# Antibody Fv replacements against a Paenibacillus HRDC domain

The starting design was an antibody Fv that sat against the helices of an HRDC domain-containing protein from Paenibacillus.

Target sequence: TGGSSGRRDRSRVRDLSPSAVNETVFEQLRLIRRELAGREHVPSYIIFNDATLREMSVVCPQTEAEMLRVKGVGEVKYRKYGKPFLEFFQNEM

Starting design: VH: EVKLVESGGGLVKPGGSLKLSCAASGFIFAVADMSWVRQTADKRLEWVASILFVGKTDYSGSVKGRFTISRDIARNILYLQMSSLRSEDTAMYYCARIALGYNYLEYWGQGTLVTVSA VL: DVVVTQTPLSLPVSLGDQASISCRSSQSLLDSYGDNLLEWYLQKPGQSPKLLIYKASNRFSGVPDRFSGSGSGTDFTLKISRVEAEDLGVYYCFQSLHLPLTFGGGTKLEIK

Predicted structure:
Amino acid sequence: TGGSSGRRDRSRVRDLSPSAVNETVFEQLRLIRRELAGREHVPSYIIFNDATLREMSVVCPQTEAEMLRVKGVGEVKYRKYGKPFLEFFQNEM
Amino acid sequence: EVKLVESGGGLVKPGGSLKLSCAASGFIFAVADMSWVRQTADKRLEWVASILFVGKTDYSGSVKGRFTISRDIARNILYLQMSSLRSEDTAMYYCARIALGYNYLEYWGQGTLVTVSA
Amino acid sequence: DVVVTQTPLSLPVSLGDQASISCRSSQSLLDSYGDNLLEWYLQKPGQSPKLLIYKASNRFSGVPDRFSGSGSGTDFTLKISRVEAEDLGVYYCFQSLHLPLTFGGGTKLEIK
């Protein structure tokens, strides 16, 4: 049984790169943003811009305090829009 | 335009089962929080169950263990699987969309009638 | 469970009258963000319920400004400044803070 090198490739398969994980999270955050923007009848950047969502995807905030430390997430915007994003992180661990 | 259409109601005997469906359109279902609410003949309203877009579910005590809320995201359908039905489950069942980040109901469907009778 | 109690159960009015409906909760509905999570729904004859007021005082999209909600904590009021025929039906309050979510028993607004 050749120790098929396929499972050093397994290391790659089992260990998703941080970049790949961040892109998956980022795309989910963009979907949440799109729905909120539709409900609020505003352009998506009014909710949160892409830079803010990318920082969320890196930080992966688990609490309100952590979310408020994300650049572009202030108290006013968090109160208006932030809860669905925090719920995503709290439940998609 | 938000549209919610319930189906699957009917007459069923006590102890029986029934699966309700709710076809949803006009919003991104994959990131929607959804609920079932029922109305009995005396016009009282009762929250039944909710499913959040992240998959978390909550049930009223009166249905917990007997009903299962679920969804098919690809087909935009919300379900309520009802088992061990009792006469007190007789009601008009409404599907509703929940406000994101909250628990209140924004839009309701037209309802589907479930009658549990010997 | 949080009990929400509506008064009156029936409210006969003449068209053009002001109407006032009370809802009292057995527990505070004020959340940690300062929002009062109490809603008002109207069910017109033959229709499903529709959202009128959310978070105690905010009119939902398309709701006329003759409807206003007020109150905080445990005591809430819905007012209709001048009742129109389209306003007739059953009004429900709903507390959306505590699980299980609970409705009031309803107030029937009808022509005397």
């Amino acid at each position: 049984t050749g120790g098929s090198s396929g499972r050093r490739d397994r290391s790659r398969v089992r260990d998703l790169s941080p970049s790949a994980v961040n892109e998956t999270v980022f795309e989910q955050l963009r979907l949440i943003r799109r729905e909120l923007a539709g409900r609020e009848h505003v352009p998506s950047y009014i909710i949160f811009n892409d830079a803010t969502l990318r920082e969320m995807s890196v930080v992966c905030p688990q609490t309100e305090a952590e979310m408020l430390r994300v650049k572009g997430v202030g108290e006013v915007k968090y109160r208006k829009y932030g809860k669905p994003f925090l719920e995503f992180f709290q439940n998609e661990m | 335009e938000v549209k919610l259409v319930e189906s699957g109601g009917g007459l069923v005997k006590p102890g029986g089962s029934l699966k309700l469906s709710c076809a949803a359109s006009g919003f991104i279902f994959a990131v929607a929080d959804m609920s079932w609410v029922r109305q009995t003949a005396d016009k009282r309203l009762e929250w039944v169950a909710s499913i959040l877009f992240v998959g978390k579910t909550d049930y009223s005590g009166s249905v917990k263990g007997r009903f299962t809320i679920s969804r098919d995201i690809a087909r935009n359908i919300l379900y309520l699987q009802m088992s061990s039905l009792r006469s007190e489950d007789t009601a008009m069942y409404y599907c509703a969309r929940i406000a994101l980040g909250y628990n209140y109901l924004e839009y309701w469907g037209q309802g589907t009638l479930v009658t549990v009778s010997a | 469970d949080v009990v929400v109690t509506q008064t009156p159960l029936s409210l006969p009015v003449s068209l053009g009258d002001q109407a006032s409906i009370s809802c009292r909760s057995s527990q505070s509905l004020l959340d940690s963000y300062g929002d009062n999570l109490l809603e008002w729904y109207l069910q017109k004859p033959g229709q499903s319920p529709k959202l009128l007021i959310y978070k105690a005082s905010n009119r939902f999209s398309g709701v006329p400004d003759r409807f206003s909600g007020s109150g905080s904590g445990t005591d809430f009021t819905l007012k209709i400044s001048r009742v129109e025929a389209e306003d007739l039906g059953v009004y429900y309050c709903f507390q959306s803070l505590h699980l299980p979510l609970t409705f009031g028993g309803g107030t029937k607004l009808e022509i005397k």

All structures and binding outcomes here were computed, not measured. Numbering is sequential along each chain, and residues without a VH or VL label belong to the target.

VH made most of the contacts. Its first two CDR loops lay against Leu31, Ile32, Pro84 and Phe88, while its third placed VH Arg97 and VH Glu106 opposite Glu35 and Arg39. VL contributed through VL Tyr33.

## Round 1: VH V54L and VL Y33H

VH Val54 rested against Glu87 and Asn91. VL Tyr33 hydrogen-bonded to Glu64 and Tyr78 and leaned on Lys83. The pair of replacements was predicted to be severely damaging, and no reliable pose emerged. Leucine may have crowded its site, or histidine may have fallen short of the tyrosine's partners.

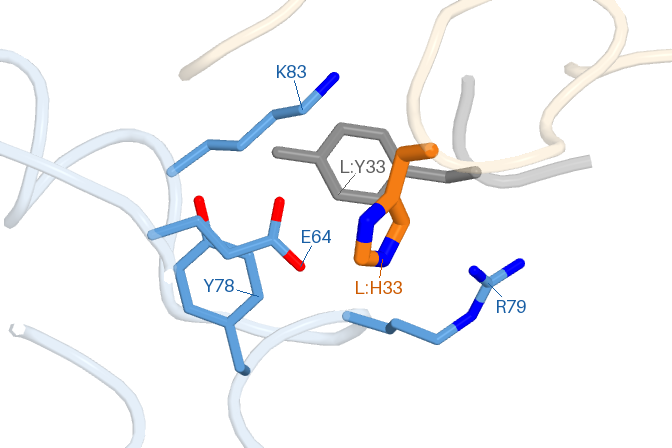
VL Y33H near Glu64, Tyr78, Arg79 and Lys83, with the old side chain gray, the new one orange and target residues blue. These views use one predicted model apiece and draw its polar contacts as dashes; the text follows the consensus of the predictions, so the two can differ.

## Round 2: VH V31D and VH V54Y

VH Val31 nestled against Leu31, Ile32 and Glu35, and VH Val54 against Glu87 and Asn91. This variant was expected to be a much weaker binder and could not be placed with confidence. Aspartate probably suited neither the greasy patch nor the neighboring acid, though the bulky tyrosine could also have interfered.

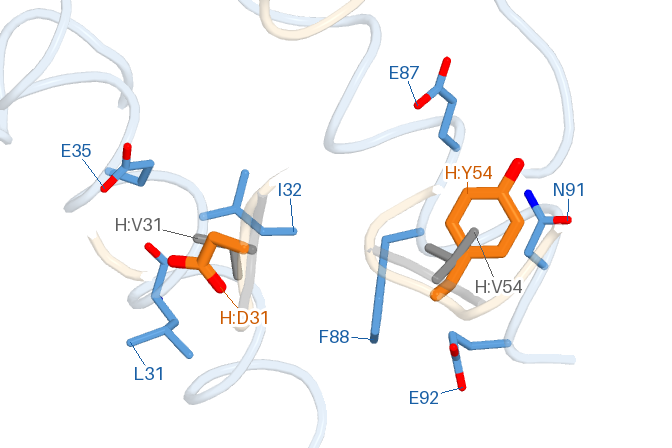
VH V31D and V54Y, overlaid on the earlier pose, near Leu31, Ile32, Glu35, Glu87 and Asn91.

## Round 3: VH T57I and VL Y33L

VH Thr57 had no lasting target contact, whereas VL Tyr33 touched Glu64, Tyr78 and Lys83. The modelled interface improved, and both replacements were carried forward.

VL Leu33 gave up the tyrosine's hydrogen bonds but stayed against Tyr78 and Lys83, and its backbone bonded to Arg79. VH Leu100 gained contact with Pro84, and VH Tyr102 with Arg79 and Lys83. Since VH Ile57 remained out of contact, the likelier explanation was that the smaller leucine let the loops settle closer.

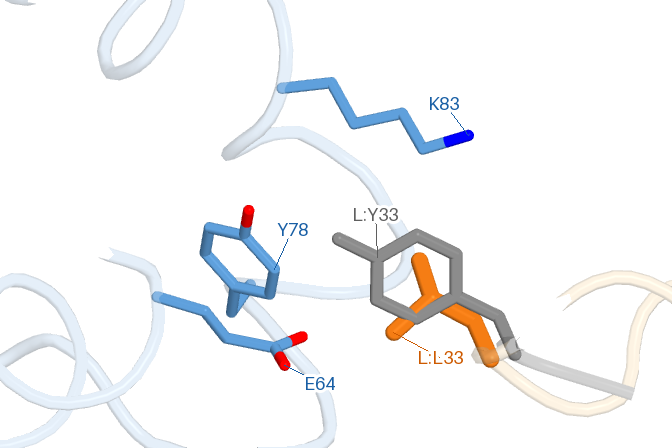
VL Y33L beside Glu64, Tyr78 and Lys83.

## Round 4: VH Y102Q and VL G34T

VH Tyr102 lay along Lys83 and hydrogen-bonded to the backbone of Arg79, while the backbone of VL Gly34 also bonded to Arg79. These changes were predicted to impair binding relative to the best design so far.

VH Gln102 only grazed Lys83, VL Thr34 scarcely reached Arg79, and VH Leu100 slipped off Arg39. The looser hold on Arg79 and Lys83 probably accounted for the decline.

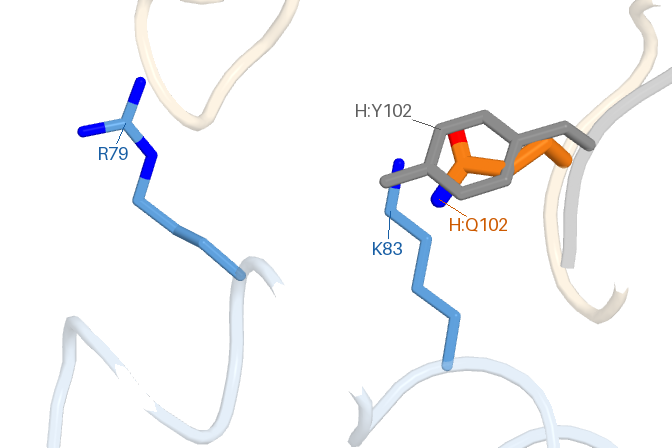
VH Y102Q beside Arg79 and Lys83.

## Round 5: VH F27S and VH E106Y

VH Phe27 just brushed Glu35, and VH Glu106 formed a salt bridge with Arg39. The modelled interface deteriorated sharply, leaving no dependable pose. Tyrosine could not supply the charge that had paired with Arg39, and losing the phenylalanine may have unsettled the first CDR loop.

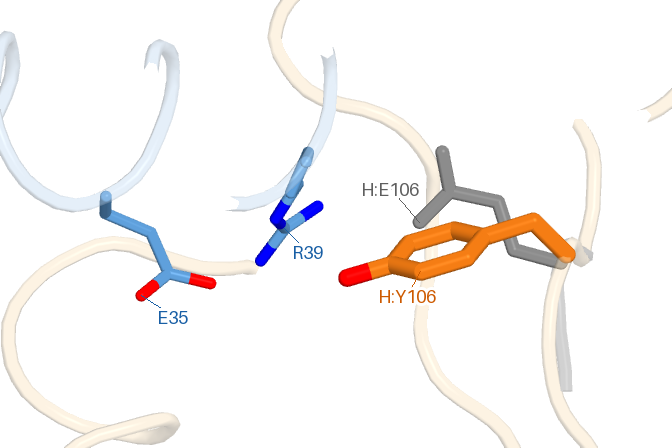
VH E106Y, overlaid on the earlier pose, near Glu35 and Arg39.

## Round 6: VH R97D and VH E106K

VH Arg97 formed a salt bridge with Glu35 and lay against Arg39, the partner of VH Glu106. Reversing both charges was predicted to be highly damaging, and the binding position became uncertain. In the old pose, acid would have faced acid and base would have faced base, probably turning both attractions into repulsions.

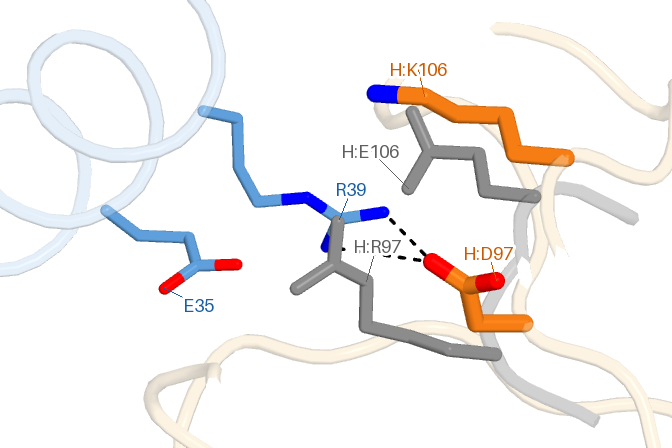
VH R97D and E106K with Glu35 and Arg39.

## Round 7: VH F27L and VH L100N

VH Phe27 had marginal contact with Glu35, while VH Leu100 fitted among Leu36, Arg39 and Pro84. A far weaker binder was expected, with no trustworthy placement. Polar asparagine was probably a poor match for that largely nonpolar site, although the change to VH Phe27 could have contributed.

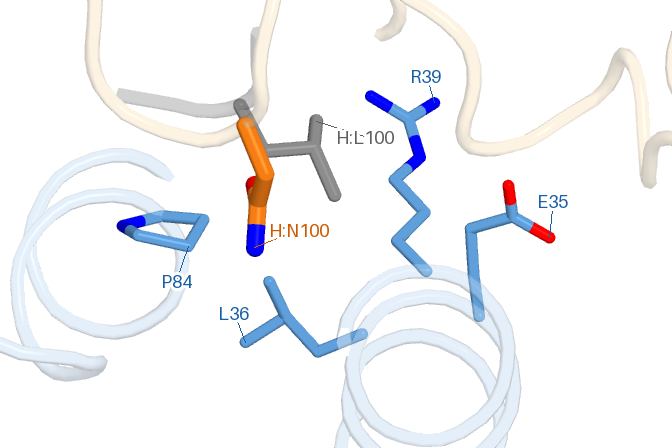
VH L100N, overlaid on the earlier pose, near Glu35, Leu36, Arg39 and Pro84.

## Round 8: VH I28K and VL L33H

VH Ile28 covered Leu31, Arg34 and Glu35, with a backbone hydrogen bond to Glu35. VL Leu33 touched Tyr78 and Lys83, with a backbone bond to Arg79. The replacements were predicted to impair binding greatly, and no convincing pose was found. Both made a nonpolar contact more polar, and the lysine may also have been repelled by Arg34.

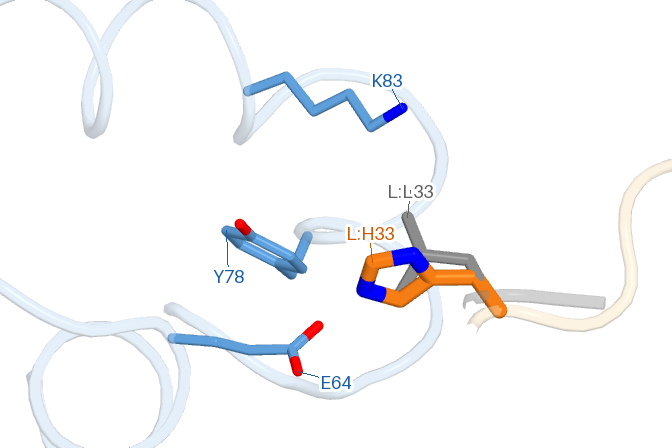
VL L33H, overlaid on the earlier pose, near Glu64, Tyr78 and Lys83.

## Round 9: VH Y102D and VH N103Y

VH Tyr102 contacted Lys83 and the Arg79 backbone, and VH Asn103 had no consistent partner on the target. Together the replacements were predicted to be advantageous, and both entered the best design so far.

VH Asp102 formed a salt bridge with Lys83, although the like-charged VL Lys55 now sat near that lysine too. The bridge may have helped, but VH Tyr103, which made no steady target contact, could have acted by supporting the loop.

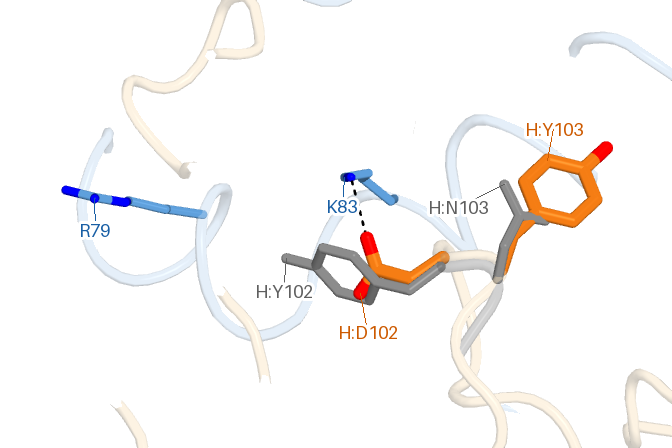
VH Y102D and N103Y with Arg79 and Lys83.

## Round 10: VH I28E and VH D102E

VH Ile28 lay over Leu31, Arg34 and Glu35, and VH Asp102 paired with Lys83. The modelled interface deteriorated markedly.

VH Glu102 retained the salt bridge. VH Glu28 kept only the backbone bond to Glu35, and VH Phe53 lost contact with Phe88. Lost nonpolar contact therefore seemed the more likely cause.

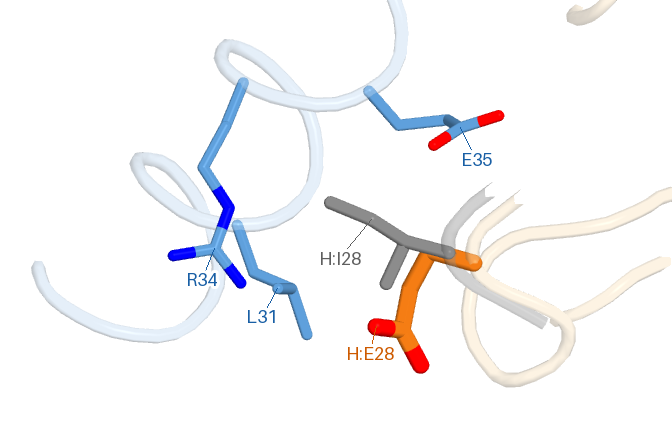
VH I28E beside Leu31, Arg34 and Glu35.

## Round 11: VH G101L and VL L33F

VH Gly101 skimmed Lys83, Pro84 and Glu87, while VL Leu33 rested on Tyr78, Arg79 and Lys83. The variant was expected to be a far weaker binder, and its pose was unresolved. Both replacements added bulk, perhaps too much where the glycine had passed close to the helix.

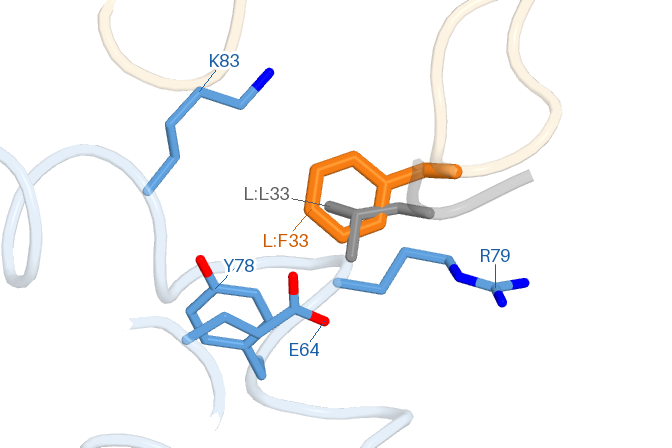
VL L33F near Glu64, Tyr78, Arg79 and Lys83.

## Round 12: VH R97K and VH G101S

VH Arg97 paired with Glu35 and leaned on Arg39, and VH Gly101 lightly touched Lys83, Pro84 and Glu87. These conservative changes were predicted to be very damaging, yielding no reliable placement. Lysine may have lacked the reach and flat end group of arginine, or even serine may have been too large for the glycine's position.

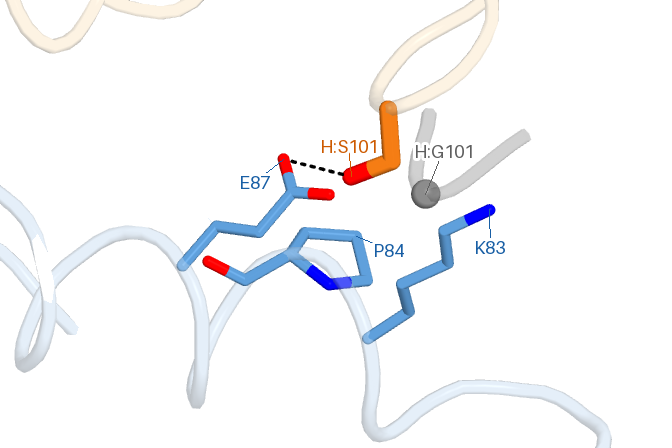
VH G101S near Lys83, Pro84 and Glu87.

## Round 13: VH L52R and VH I98L

VH Leu52 hardly reached Glu87, and VH Ile98 bonded to Arg39 through its backbone. This pair was predicted to improve binding and was carried forward.

VH Arg52 lay against Glu87 and formed a salt bridge with it, and VH Val54 regained contact there. VH Leu98 kept the backbone bond. The new charge pair plausibly outweighed the contacts that VH Leu100 lost with Arg39 and VL Leu33 with Lys83, although it was never tested alone.

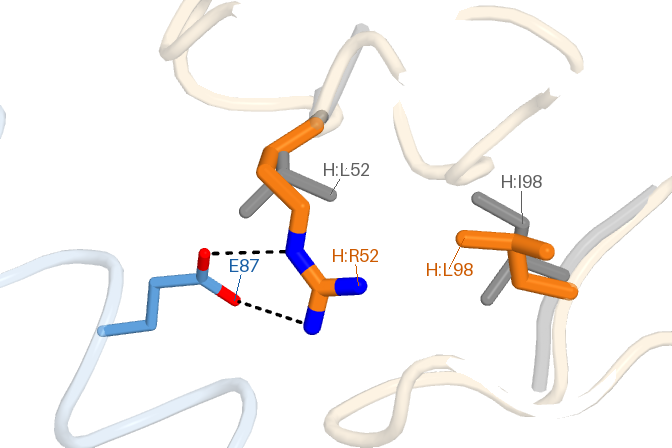
VH L52R and I98L with Glu87.

## Round 14: VH L100G and VL L33F

VH Leu100 sat against Leu36 and Pro84, and VL Leu33 against Tyr78 and Arg79. The modelled interface deteriorated severely, with no settled pose. Glycine probably left a nonpolar gap. However, phenylalanine had also featured in round 11 and may itself have fitted poorly.

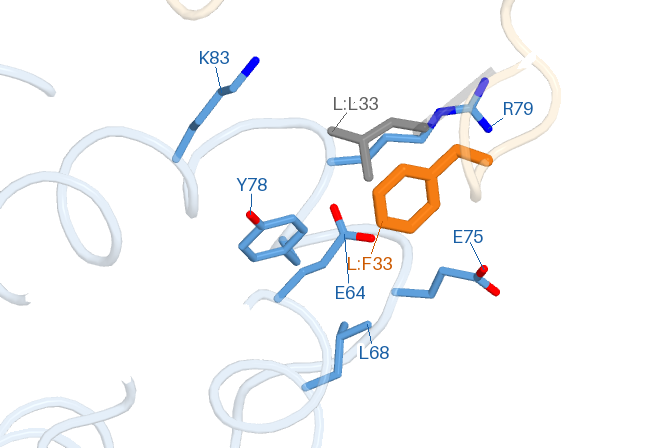
VL L33F near Glu64, Tyr78, Arg79 and Lys83.

## Round 15: VH I57T and VH D102Y

VH Ile57 had no steady target contact, and VH Asp102 formed a salt bridge with Lys83. Restoring both original residues was predicted to be tolerated, with little net change, so the best design so far was retained.

VH Tyr102 lay against Lys83 without a salt bridge, and VL Lys55 was no longer close to that like charge. This suggested that neither VH Ile57 nor VH Asp102 was essential, and that VH Tyr103 may have mattered in round 9.

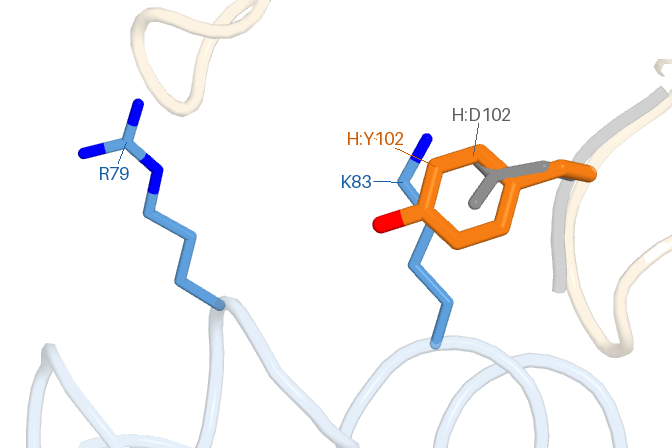
VH D102Y beside Arg79 and Lys83.

## The final design and the target's preferences

The best design overall came from round 13 and carried VH L52R, T57I, I98L, Y102D and N103Y, plus VL Y33L. It had a confidently modelled interface and was expected to be a much stronger binder than the start.

Final design: VH: EVKLVESGGGLVKPGGSLKLSCAASGFIFAVADMSWVRQTADKRLEWVASIRFVGKIDYSGSVKGRFTISRDIARNILYLQMSSLRSEDTAMYYCARLALGDYYLEYWGQGTLVTVSA VL: DVVVTQTPLSLPVSLGDQASISCRSSQSLLDSLGDNLLEWYLQKPGQSPKLLIYKASNRFSGVPDRFSGSGSGTDFTLKISRVEAEDLGVYYCFQSLHLPLTFGGGTKLEIK

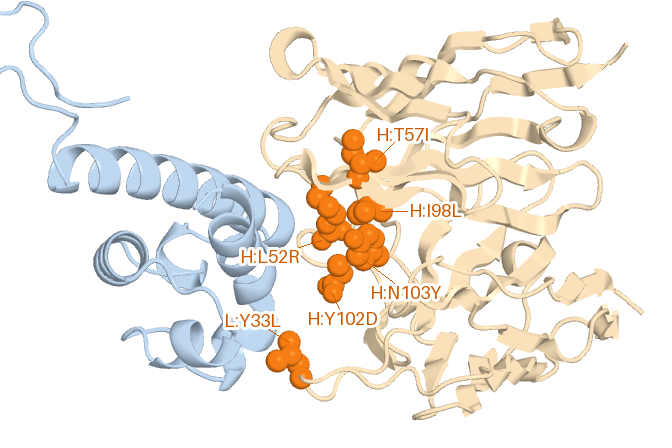
The whole final complex, with the target pale blue, the binder pale orange and side chains that differ from the start as orange spheres.

Replacements always came in pairs, so preferences at single positions remained inferences. The predictions favored nonpolar side chains over the target's greasy surfaces: VH Ile28 and VH Val31 around Leu31, VH Phe53 on Ile32, Pro84 and Phe88, VH Leu100 on Leu36 and Pro84, and VL Leu33 on Tyr78.

Around these, they favored complementary charges, with VH Arg97 facing Glu35, VH Glu106 facing Arg39 and VH Arg52 facing Glu87. Either aspartate or tyrosine at VH 102 suited Lys83. In the final model, VL Asp31 also paired with Lys83, and VL Asp35 with Arg79.

The predictions argued against charges at VH 28 and VH 31, loss of the leucine at VH 100, and disruption of the charge pairs with Glu35 and Arg39. They also disfavored histidine or phenylalanine at VL 33, larger residues at VH 54, and added side chains at VH Gly101 or VL Gly34.